The site on this target, 2-amino-4-hydroxy-6-hydroxymethyldihydropteridine diphosphokinase from Lysobacter, posed a problem of mixed chemistry. Aromatic and aliphatic side chains, which favor burial, lay beside charged groups that need water or a polar partner, on a surface built from helices, strand and loops. The binder was a 123-residue nanobody, numbered sequentially rather than by an antibody scheme. All structures and effects on binding came from computation, not experiment.

Target sequence: MSATALICLGASDGPRAENLLEAGAQLLAEPGTSLAAVSGLYGDRHYLHTGDATLNLVLALDWRDPPQPQALERRFKRIEAGFGRQRDPRRRMPVPLDIDLLGALDADGPRWQPRYDPGRGYLFHGLSQLPLAPLQAALDALQRQRGFRGEDNAHGFYAYAGVGFVRRYLIERAAQLRDAGQREAG

Starting nanobody: QVQLQESGGGLVQAGGSLRLSCAASGQTSSLNVVGWFRQAPGKEREFVALIFWRRGSTYYADSVQGRFTISRDNAETTVYLQMNSLKPEDTAVYYCAASSLSIDTRAEAYNYWGQGTQVTVSS

A model of the two together, with the target as the first chain:
């Protein structure tokens, strides 16, 4: 049984919800890919009425033939570029879409990428929505270890779109992407 | 603050077509989604279709997939519901709804509502 990839998507500019849903569908549409779990779309409650901080989506994906992490990262960069992501170290750039590998999950639990702390509020909130027992056990242990009883975010999060809607949308859209008959680059 | 006004309802024979319109006014730049719901006598409001406000992606209830099309006039703030191959079961008051807060198929996610327009499909 191959390991499950835990992936966080974020969008801070442009049509945030549509970007997240389309990008999630593109990831799911890759050959040999299946959806193990998905969160809803969610955002920081602090910005609920003033607009347009980041919206997030967390995915858990399985592959029949799992790619190497570097190949996965190249795939993420290609998708981000398709939504107009540009980088300039001298200035702050728009982030229409950001895709991060958080770690891998197997029967023994998650193995996190070093730069991501699953206890950070926006990551913990999304990961907590995934009905994957070894993940939830690890998140429960993390919460006990740190002594927190709630989210590590003073304002909490709101549901921008529910898990049921997100799951159905991604599955249907990914199927459409797989069935598309035209390939411009051949 | 957004106001919604439906029009285009009426009586039509089964197999026929109607096009509903929803004119949106006010602070429409704050909208995330516009959708259509319907309510038959004695039943709860039921989701029909939605369109994402900015990019125009659409989503449909299973019962209308392939028969109804939601669209938007980009030059104006009007949303349409083209209803083809109408059945007596489509008889209902149709409501335009919008949300500036979220995107969902549940009615409670929508914070602006029109007054409704009657569609009656005769057998």
């Amino acid at each position: 049984m191959s390991a499950t990839a835990l992936i966080c998507l974020g969008a801070s500019d442009g049509p945030r919800a549509e970007n997240l849903l389309e990008a999630g569908a593109q990831l799911l549409a890759e050959p040999g890919t299946s959806l193990a779990a998905v969160s809803g779309l969610y955002g920081d409650r602090h910005y609920l009425h003033t607009g347009d901080a980041t919206l997030n989506l967390v995915l858990a994906l399985d592959w029949r033939d799992p790619p190497q992490p570097q190949a996965l990262e190249r795939r993420f960069k290609r998708i981000e570029a398709g939504f107009g992501r540009q980088r300039d170290p001298r200035r702050r750039m728009p982030v229409p879409l950001d895709i991060d590998l958080l770690g891998a999950l197997d029967a023994d639990g998650p193995r996190w990428q070093p730069r991501y702390d699953p206890g950070r509020g926006y990551l913990f909130h999304g990961l907590s929505q995934l009905p994957l027992a070894p993940l939830q056990a690890a998140l429960d242990a993390l919460q006990r270890q740190r002594g927190f009883r709630g989210e590590d975010n003073a304002h909490g999060f709101y549901a921008y779109a529910g898990v049921g809607f997100v799951r159905r949308y991604l599955i249907e859209r990914a199927a459409q992407l797989r069935d598309a008959g035209q390939r411009e680059a051949g | 603050q957004v106001q919604l006004q439906e029009s285009g309802g009426g009586l039509v024979q089964a197999g026929g077509s109607l096009r509903l319109s929803c004119a949106a006014s006010g602070q429409t730049s704050s909208l995330n989604v516009v959708g259509w719901f319907r309510q038959a006598p004695g039943k709860e409001r039921e989701f029909v279709a939605l369109i994402f406000w900015r990019r125009g992606s659409t989503y449909y209830a299973d019962s209308v997939q392939g028969r109804f099309t939601i669209s938007r006039d980009n030059a104006e703030t009007t949303v349409y519901l083209q209803m083809n191959s109408l059945k007596p079961e489509d008889t209902a008051v149709y409501y335009c709804a919008a949300s500036s807060l979220s995107i969902d198929t549940r009615a409670e996610a929508y914070n602006y509502w029109g007054q409704g327009t009657q569609v009656t499909v005769s057998s």

Initially, the binder's CDR2 lay against target P15, E18 and L21 and reached F165, R168 and Y169, while CDR1 and CDR3 met target Y160. Every change was made in the binder, and each design was compared with the running best.

The first design carried S57L+S102G. In CDR2, S57 had hydrogen-bonded to target E18, and in CDR3, S102 had rested against target Y160. The modelled interface after these changes was plausibly less stable, and neither was kept. The binder could not be placed reliably. Leucine cannot replace a hydroxyl's hydrogen bond and glycine may loosen a loop, but their effects were not separated.

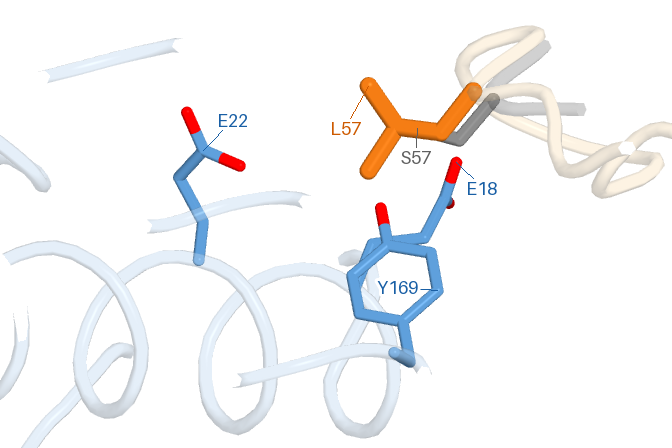
S57L beside target E18, E22 and Y169, with the old side chain gray, the new one orange and target residues blue. Only one of the repeated predictions is pictured each time, with dashes for its possible hydrogen bonds; the text goes by what most predictions agree on, which may be fewer bonds.

S102P changed only the serine against target Y160. On this prediction, it would make binding much weaker, and it was dropped. No dependable pose emerged. Proline may have distorted the backbone next to binder I103, which formed a main-chain hydrogen bond with Y160.

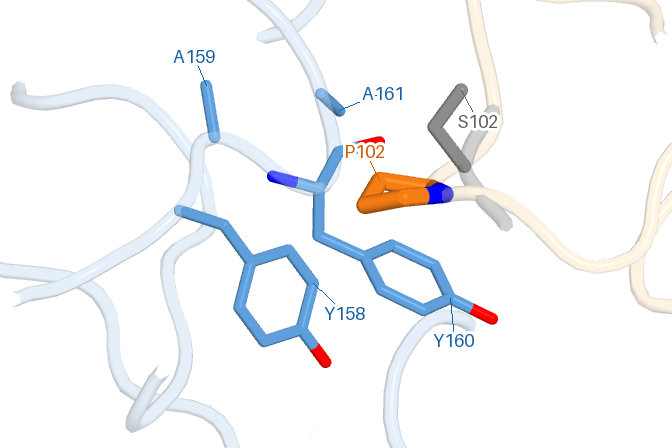
S102P, laid onto the earlier pose, with target Y158, A159, Y160 and A161.

R55H replaced a CDR2 arginine that lay against target P15 and E18, with a backbone hydrogen bond to E18 and another hydrogen bond to N19. Our model suggested that it hindered recognition of the target, so arginine stayed. The pose was uncertain; a shorter, stiffer side chain perhaps could not reproduce those contacts.

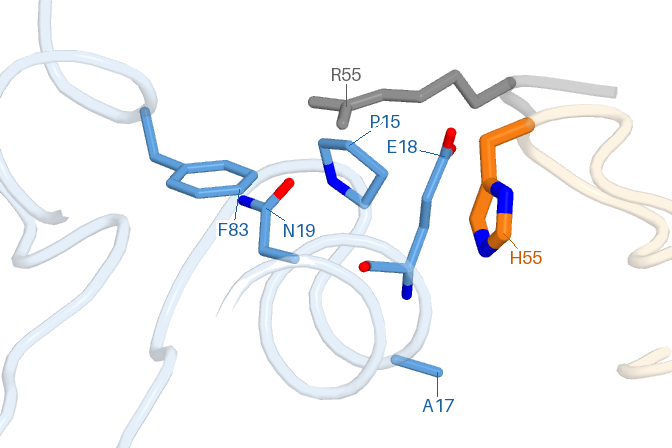
R55H near target P15, A17, E18, N19 and F83.

F52N altered the CDR2 ring resting on target E18 and L21. The change was predicted to make binding far weaker and was discarded. No trustworthy placement was found, probably because a small amide could not supply the ring's nonpolar surface.

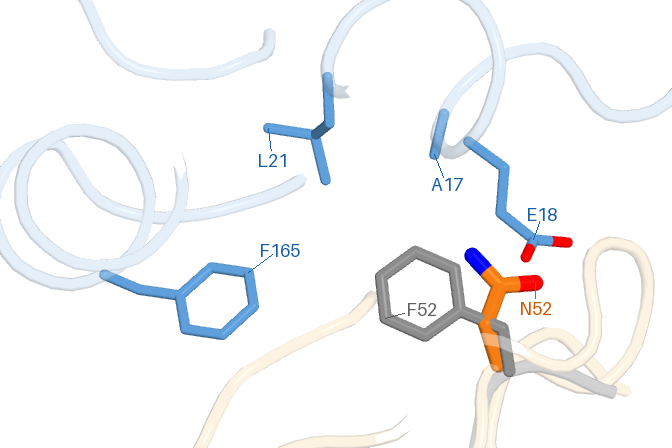
F52N, overlaid on the earlier pose, with target A17, E18, L21 and F165.

R54K exchanged the CDR2 arginine against target P15 for another cation. Once it was introduced, the computed interaction strengthened, and this design became the running best. Lysine still lay against P15. Its slimmer tip may have fitted more easily, although the contacts did not explain the gain.

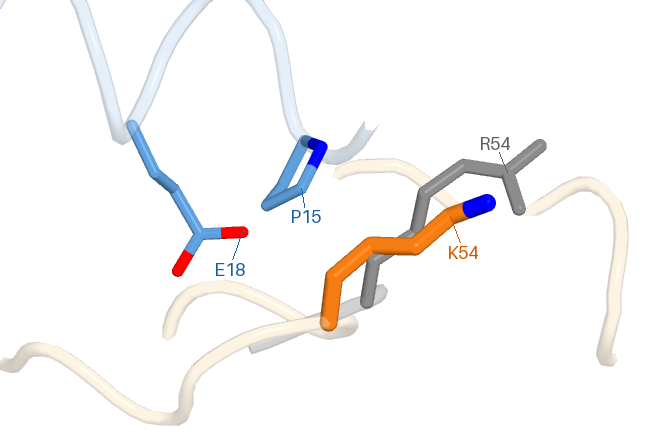
R54K with target P15 and E18.

Y59K+T105A came next. In the running best, Y59 of CDR2 covered target F165, Y169 and E172, and T105 of CDR3 also met F165. The predicted interface was plausibly much less stable, and both changes were dropped. The binding geometry was unresolved. Each change probably removed packing around F165, but neither could be blamed individually.

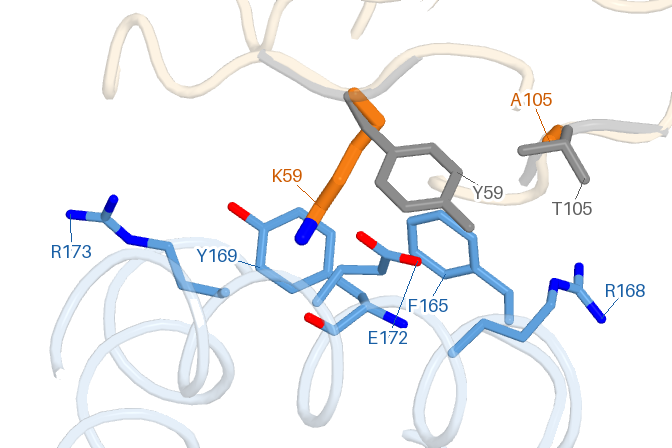
Y59K+T105A, placed on the earlier pose, with target F165, R168, Y169, E172 and R173.

S102T added a methyl group to a serine that now only grazed target Y160. On this prediction, it would make binding stronger, and it joined R54K in the running best. Threonine made fuller contact with Y160, and binder S57 settled against target E18, although binder K54 left P15. The branch plausibly added surface and steadied the loop without sacrificing the hydroxyl.

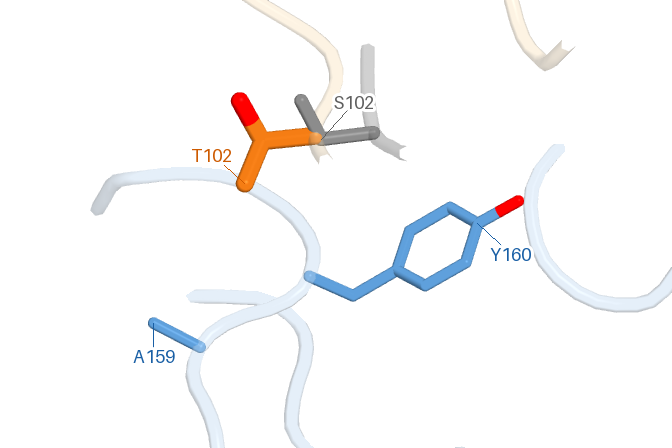
S102T next to target A159 and Y160.

Y59W enlarged the ring lying across target F165, Y169 and E172. Our model suggested that it greatly hindered recognition, and tyrosine was retained. The binder had no credible pose. Indole may have been too bulky for this helical face, and it lacked the phenolic hydroxyl.

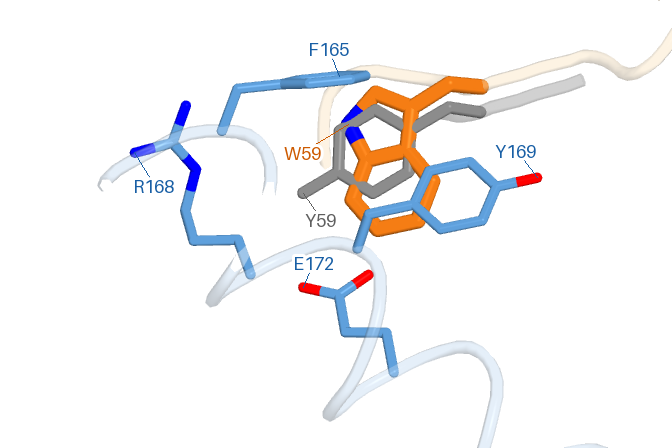
Y59W with target F165, R168, Y169 and E172.

F52W enlarged the ring that by then touched target E18, L21, F165 and Y169. It made predicted binding far weaker and was set aside. The placement was again unreliable. Together with F52N, this suggested a space that needed nonpolar filling but had little spare room.

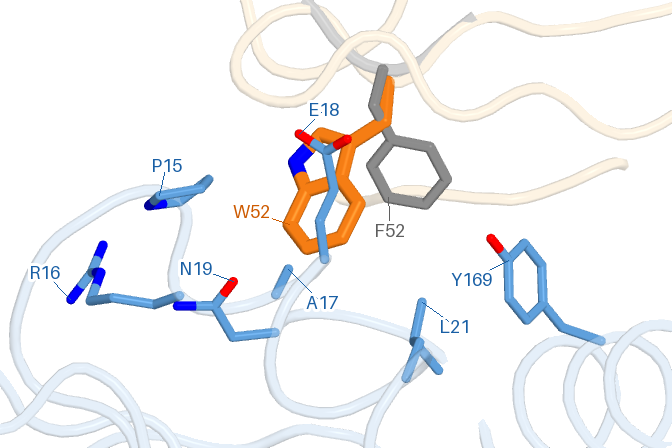
F52W, superposed on the earlier pose, with target P15, R16, A17, E18, N19, L21 and Y169.

I103M changed the CDR3 residue that contacted target Y160 and F165 and shared a main-chain hydrogen bond with Y160. With it, the modelled interaction weakened, so isoleucine stayed. Methionine kept that bond and the Y160 contact but traded F165 for target A17. Binder K54 gained a P15 contact and a backbone hydrogen bond to E18, while binder S57 lost its hold on E18. The longer, unbranched chain may have displaced CDR2.

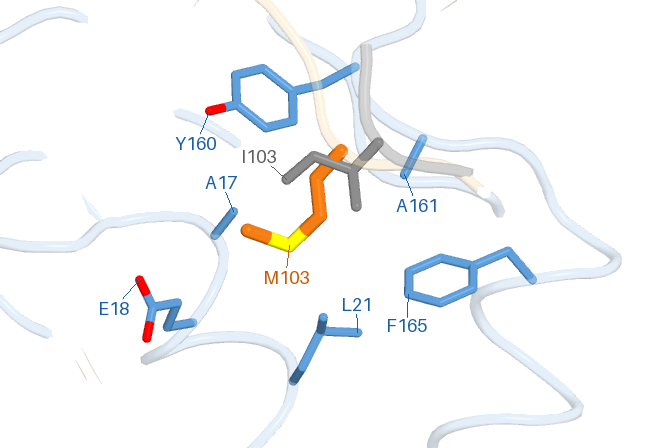
I103M among target A17, E18, L21, Y160, A161 and F165.

I103S placed a small polar residue at the same position against target Y160 and F165. The computed interface was plausibly less stable, and the change was not kept. Serine merely brushed target A17, Y160, A161 and F165, and the main-chain bond disappeared. New contacts, from binder K54 to P15 and binder D104 to the backbone of target G162, apparently did not compensate for the lost hydrophobic anchor.

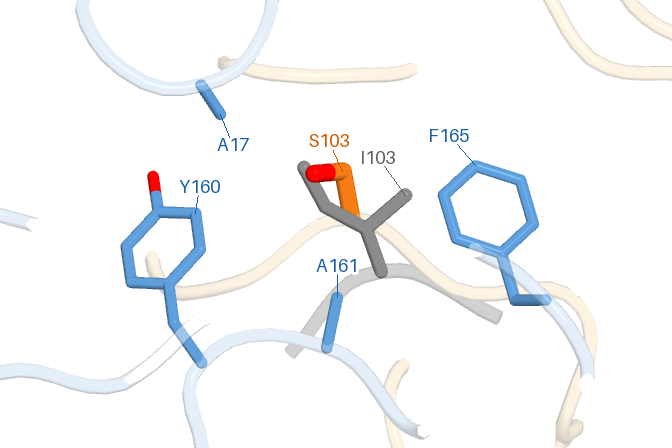
I103S with target A17, Y160, A161 and F165.

D104T replaced a CDR3 aspartate in marginal contact with target G162 and F165. On this prediction, it would make binding much weaker, and aspartate remained. No reliable complex was obtained. Such light contacts did not explain the loss; the carboxylate may have shaped the loop or complemented nearby target R168.

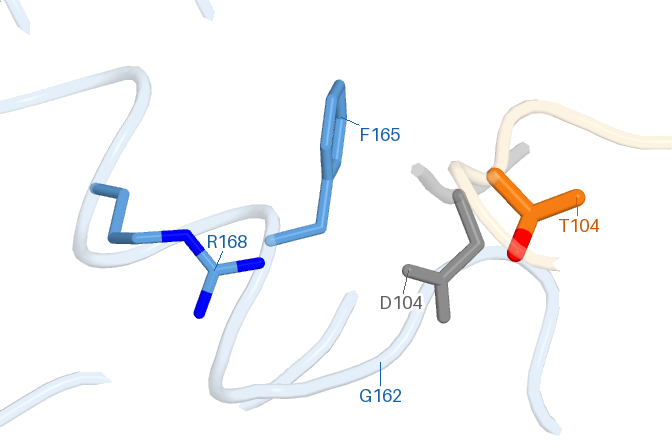
D104T near target G162, F165 and R168.

F52S removed the ring from among target E18, L21, F165 and Y169. Our model suggested that this severely hindered recognition, and it was discarded. The pose could not be established. Serine probably left a cavity, consistent with a need for phenylalanine's size and shape.

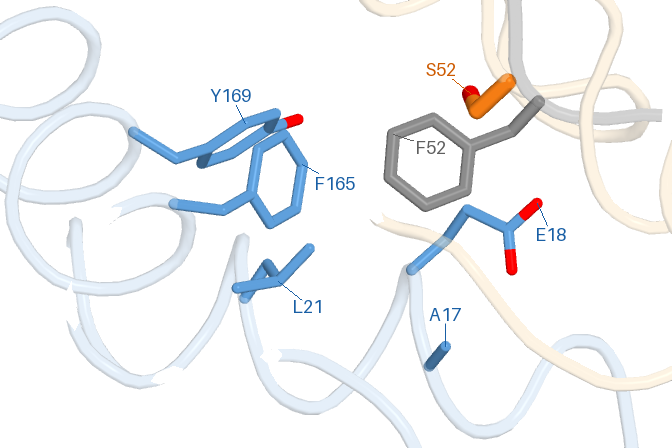
F52S with target A17, E18, L21, F165 and Y169.

R55S shortened the arginine that contacted target P15, E18 and N19. It was expected to make binding weaker and was not carried forward. Serine made only a hydrogen bond to E18. Binder F52 also lost target Y169, and binder S57 lost its backbone bond to E18, suggesting that the effect spread along CDR2.

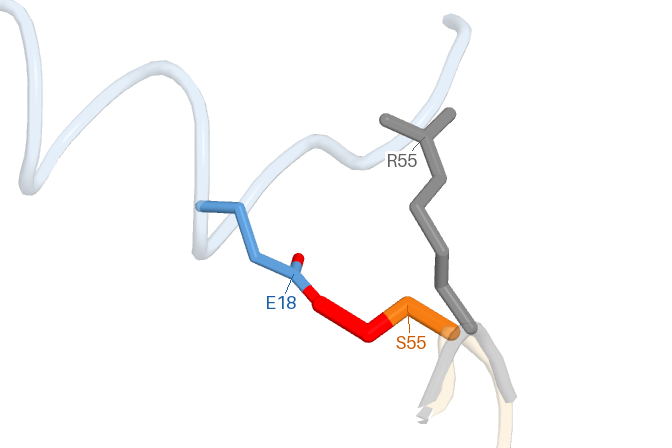
R55S with target E18, the old binder laid onto the new pose.

T58M lengthened a CDR2 residue that only skimmed target Y169. Once it was introduced, the predicted interaction weakened greatly, and threonine was kept. The binder's position was left in doubt. So slight a contact did not account for the result; the branched threonine may have supported the backbone between binder S57 and Y59.

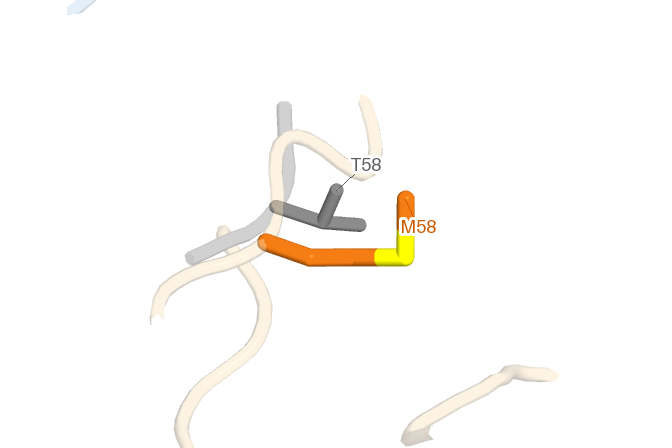
T58M, with no target residue close enough to be drawn.

I103V trimmed one carbon from the side chain against target Y160 and F165. The modelled interface after this change was plausibly much more stable, giving a new running best. Valine preserved both contacts and the main-chain bond to Y160. Binder K54 regained target P15, and binder F52 left Y169. These shifts did not explain so large a gain, but a compact, branched, nonpolar residue may have let the loop sit closer.

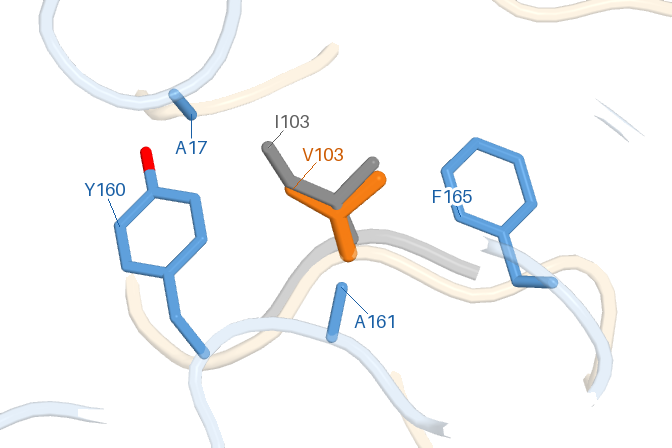
I103V with target A17, Y160, A161 and F165.

N32Y+R55G combined changes in two loops. In CDR1, N32 had touched and hydrogen-bonded to target Y160, while R55 had contacted target P15 and hydrogen-bonded to E18 and N19. On this prediction, the pair would make binding stronger, and both changes entered the running best. Y32 lay against Y160 without the hydrogen bond, G55 kept only a backbone bond to E18, and binder T102 gained a bond to the Y160 backbone. Aromatic packing or glycine's backbone freedom could have helped, but neither change was tested alone.

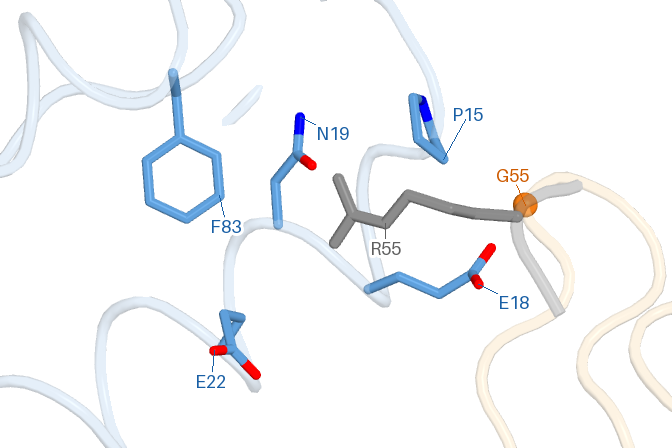
R55G with target P15, E18, N19, E22 and F83.

V103I restored the larger side chain where valine contacted target Y160 and F165. Our model suggested that it hindered recognition of the target, so valine stayed. Isoleucine made the same contacts, including the main-chain bond, and binder F52 again reached target Y169. The preference for valine thus held in a second background, probably reflecting fit rather than additional contacts.

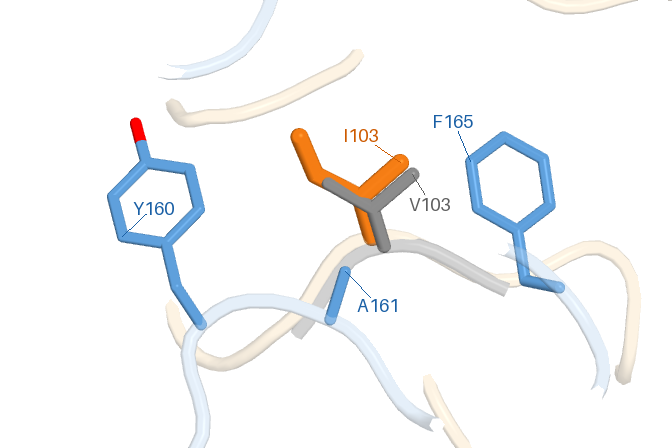
V103I with target Y160, A161 and F165.

The overall best design carried N32Y+R54K+R55G+S102T+I103V. It was predicted to bind far better than the starting nanobody, with a confidently modelled interface.

Final nanobody: QVQLQESGGGLVQAGGSLRLSCAASGQTSSLYVVGWFRQAPGKEREFVALIFWKGGSTYYADSVQGRFTISRDNAETTVYLQMNSLKPEDTAVYYCAASSLTVDTRAEAYNYWGQGTQVTVSS

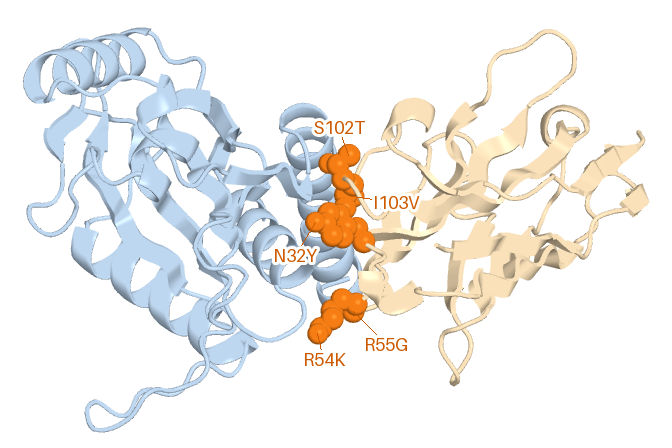
The final complex, with the target pale blue, the binder pale orange and side chains differing from the start as orange spheres.

The predictions favored a binder that paired with the target's strand and covered its aromatic residues. At target Y160, this meant a small, branched hydrophobe at binder position 103 making a main-chain hydrogen bond, threonine at 102 bonding to the A159 and Y160 backbone, and Y32 alongside. Target F165 was surrounded by binder L50, F52, Y59, V103 and T105, with phenylalanine preferred at 52 and tyrosine at 59. Target charges were met by polar groups: E18 by the S57 hydroxyl and the backbone of binder residues 55–57, E172 by Y59, and R168 by T105 and a D104 salt bridge. Lysine was favored at 54, against target P15, whereas glycine at 55 was supported only together with Y32. Binder D62 remained near the like charge of target E172, an untested possible liability.

The predictions disfavored tryptophan at 52 or 59, small polar residues at 52 or 103, longer side chains at 103, proline at 102, histidine or serine at 55, methionine at 58 and threonine in place of D104.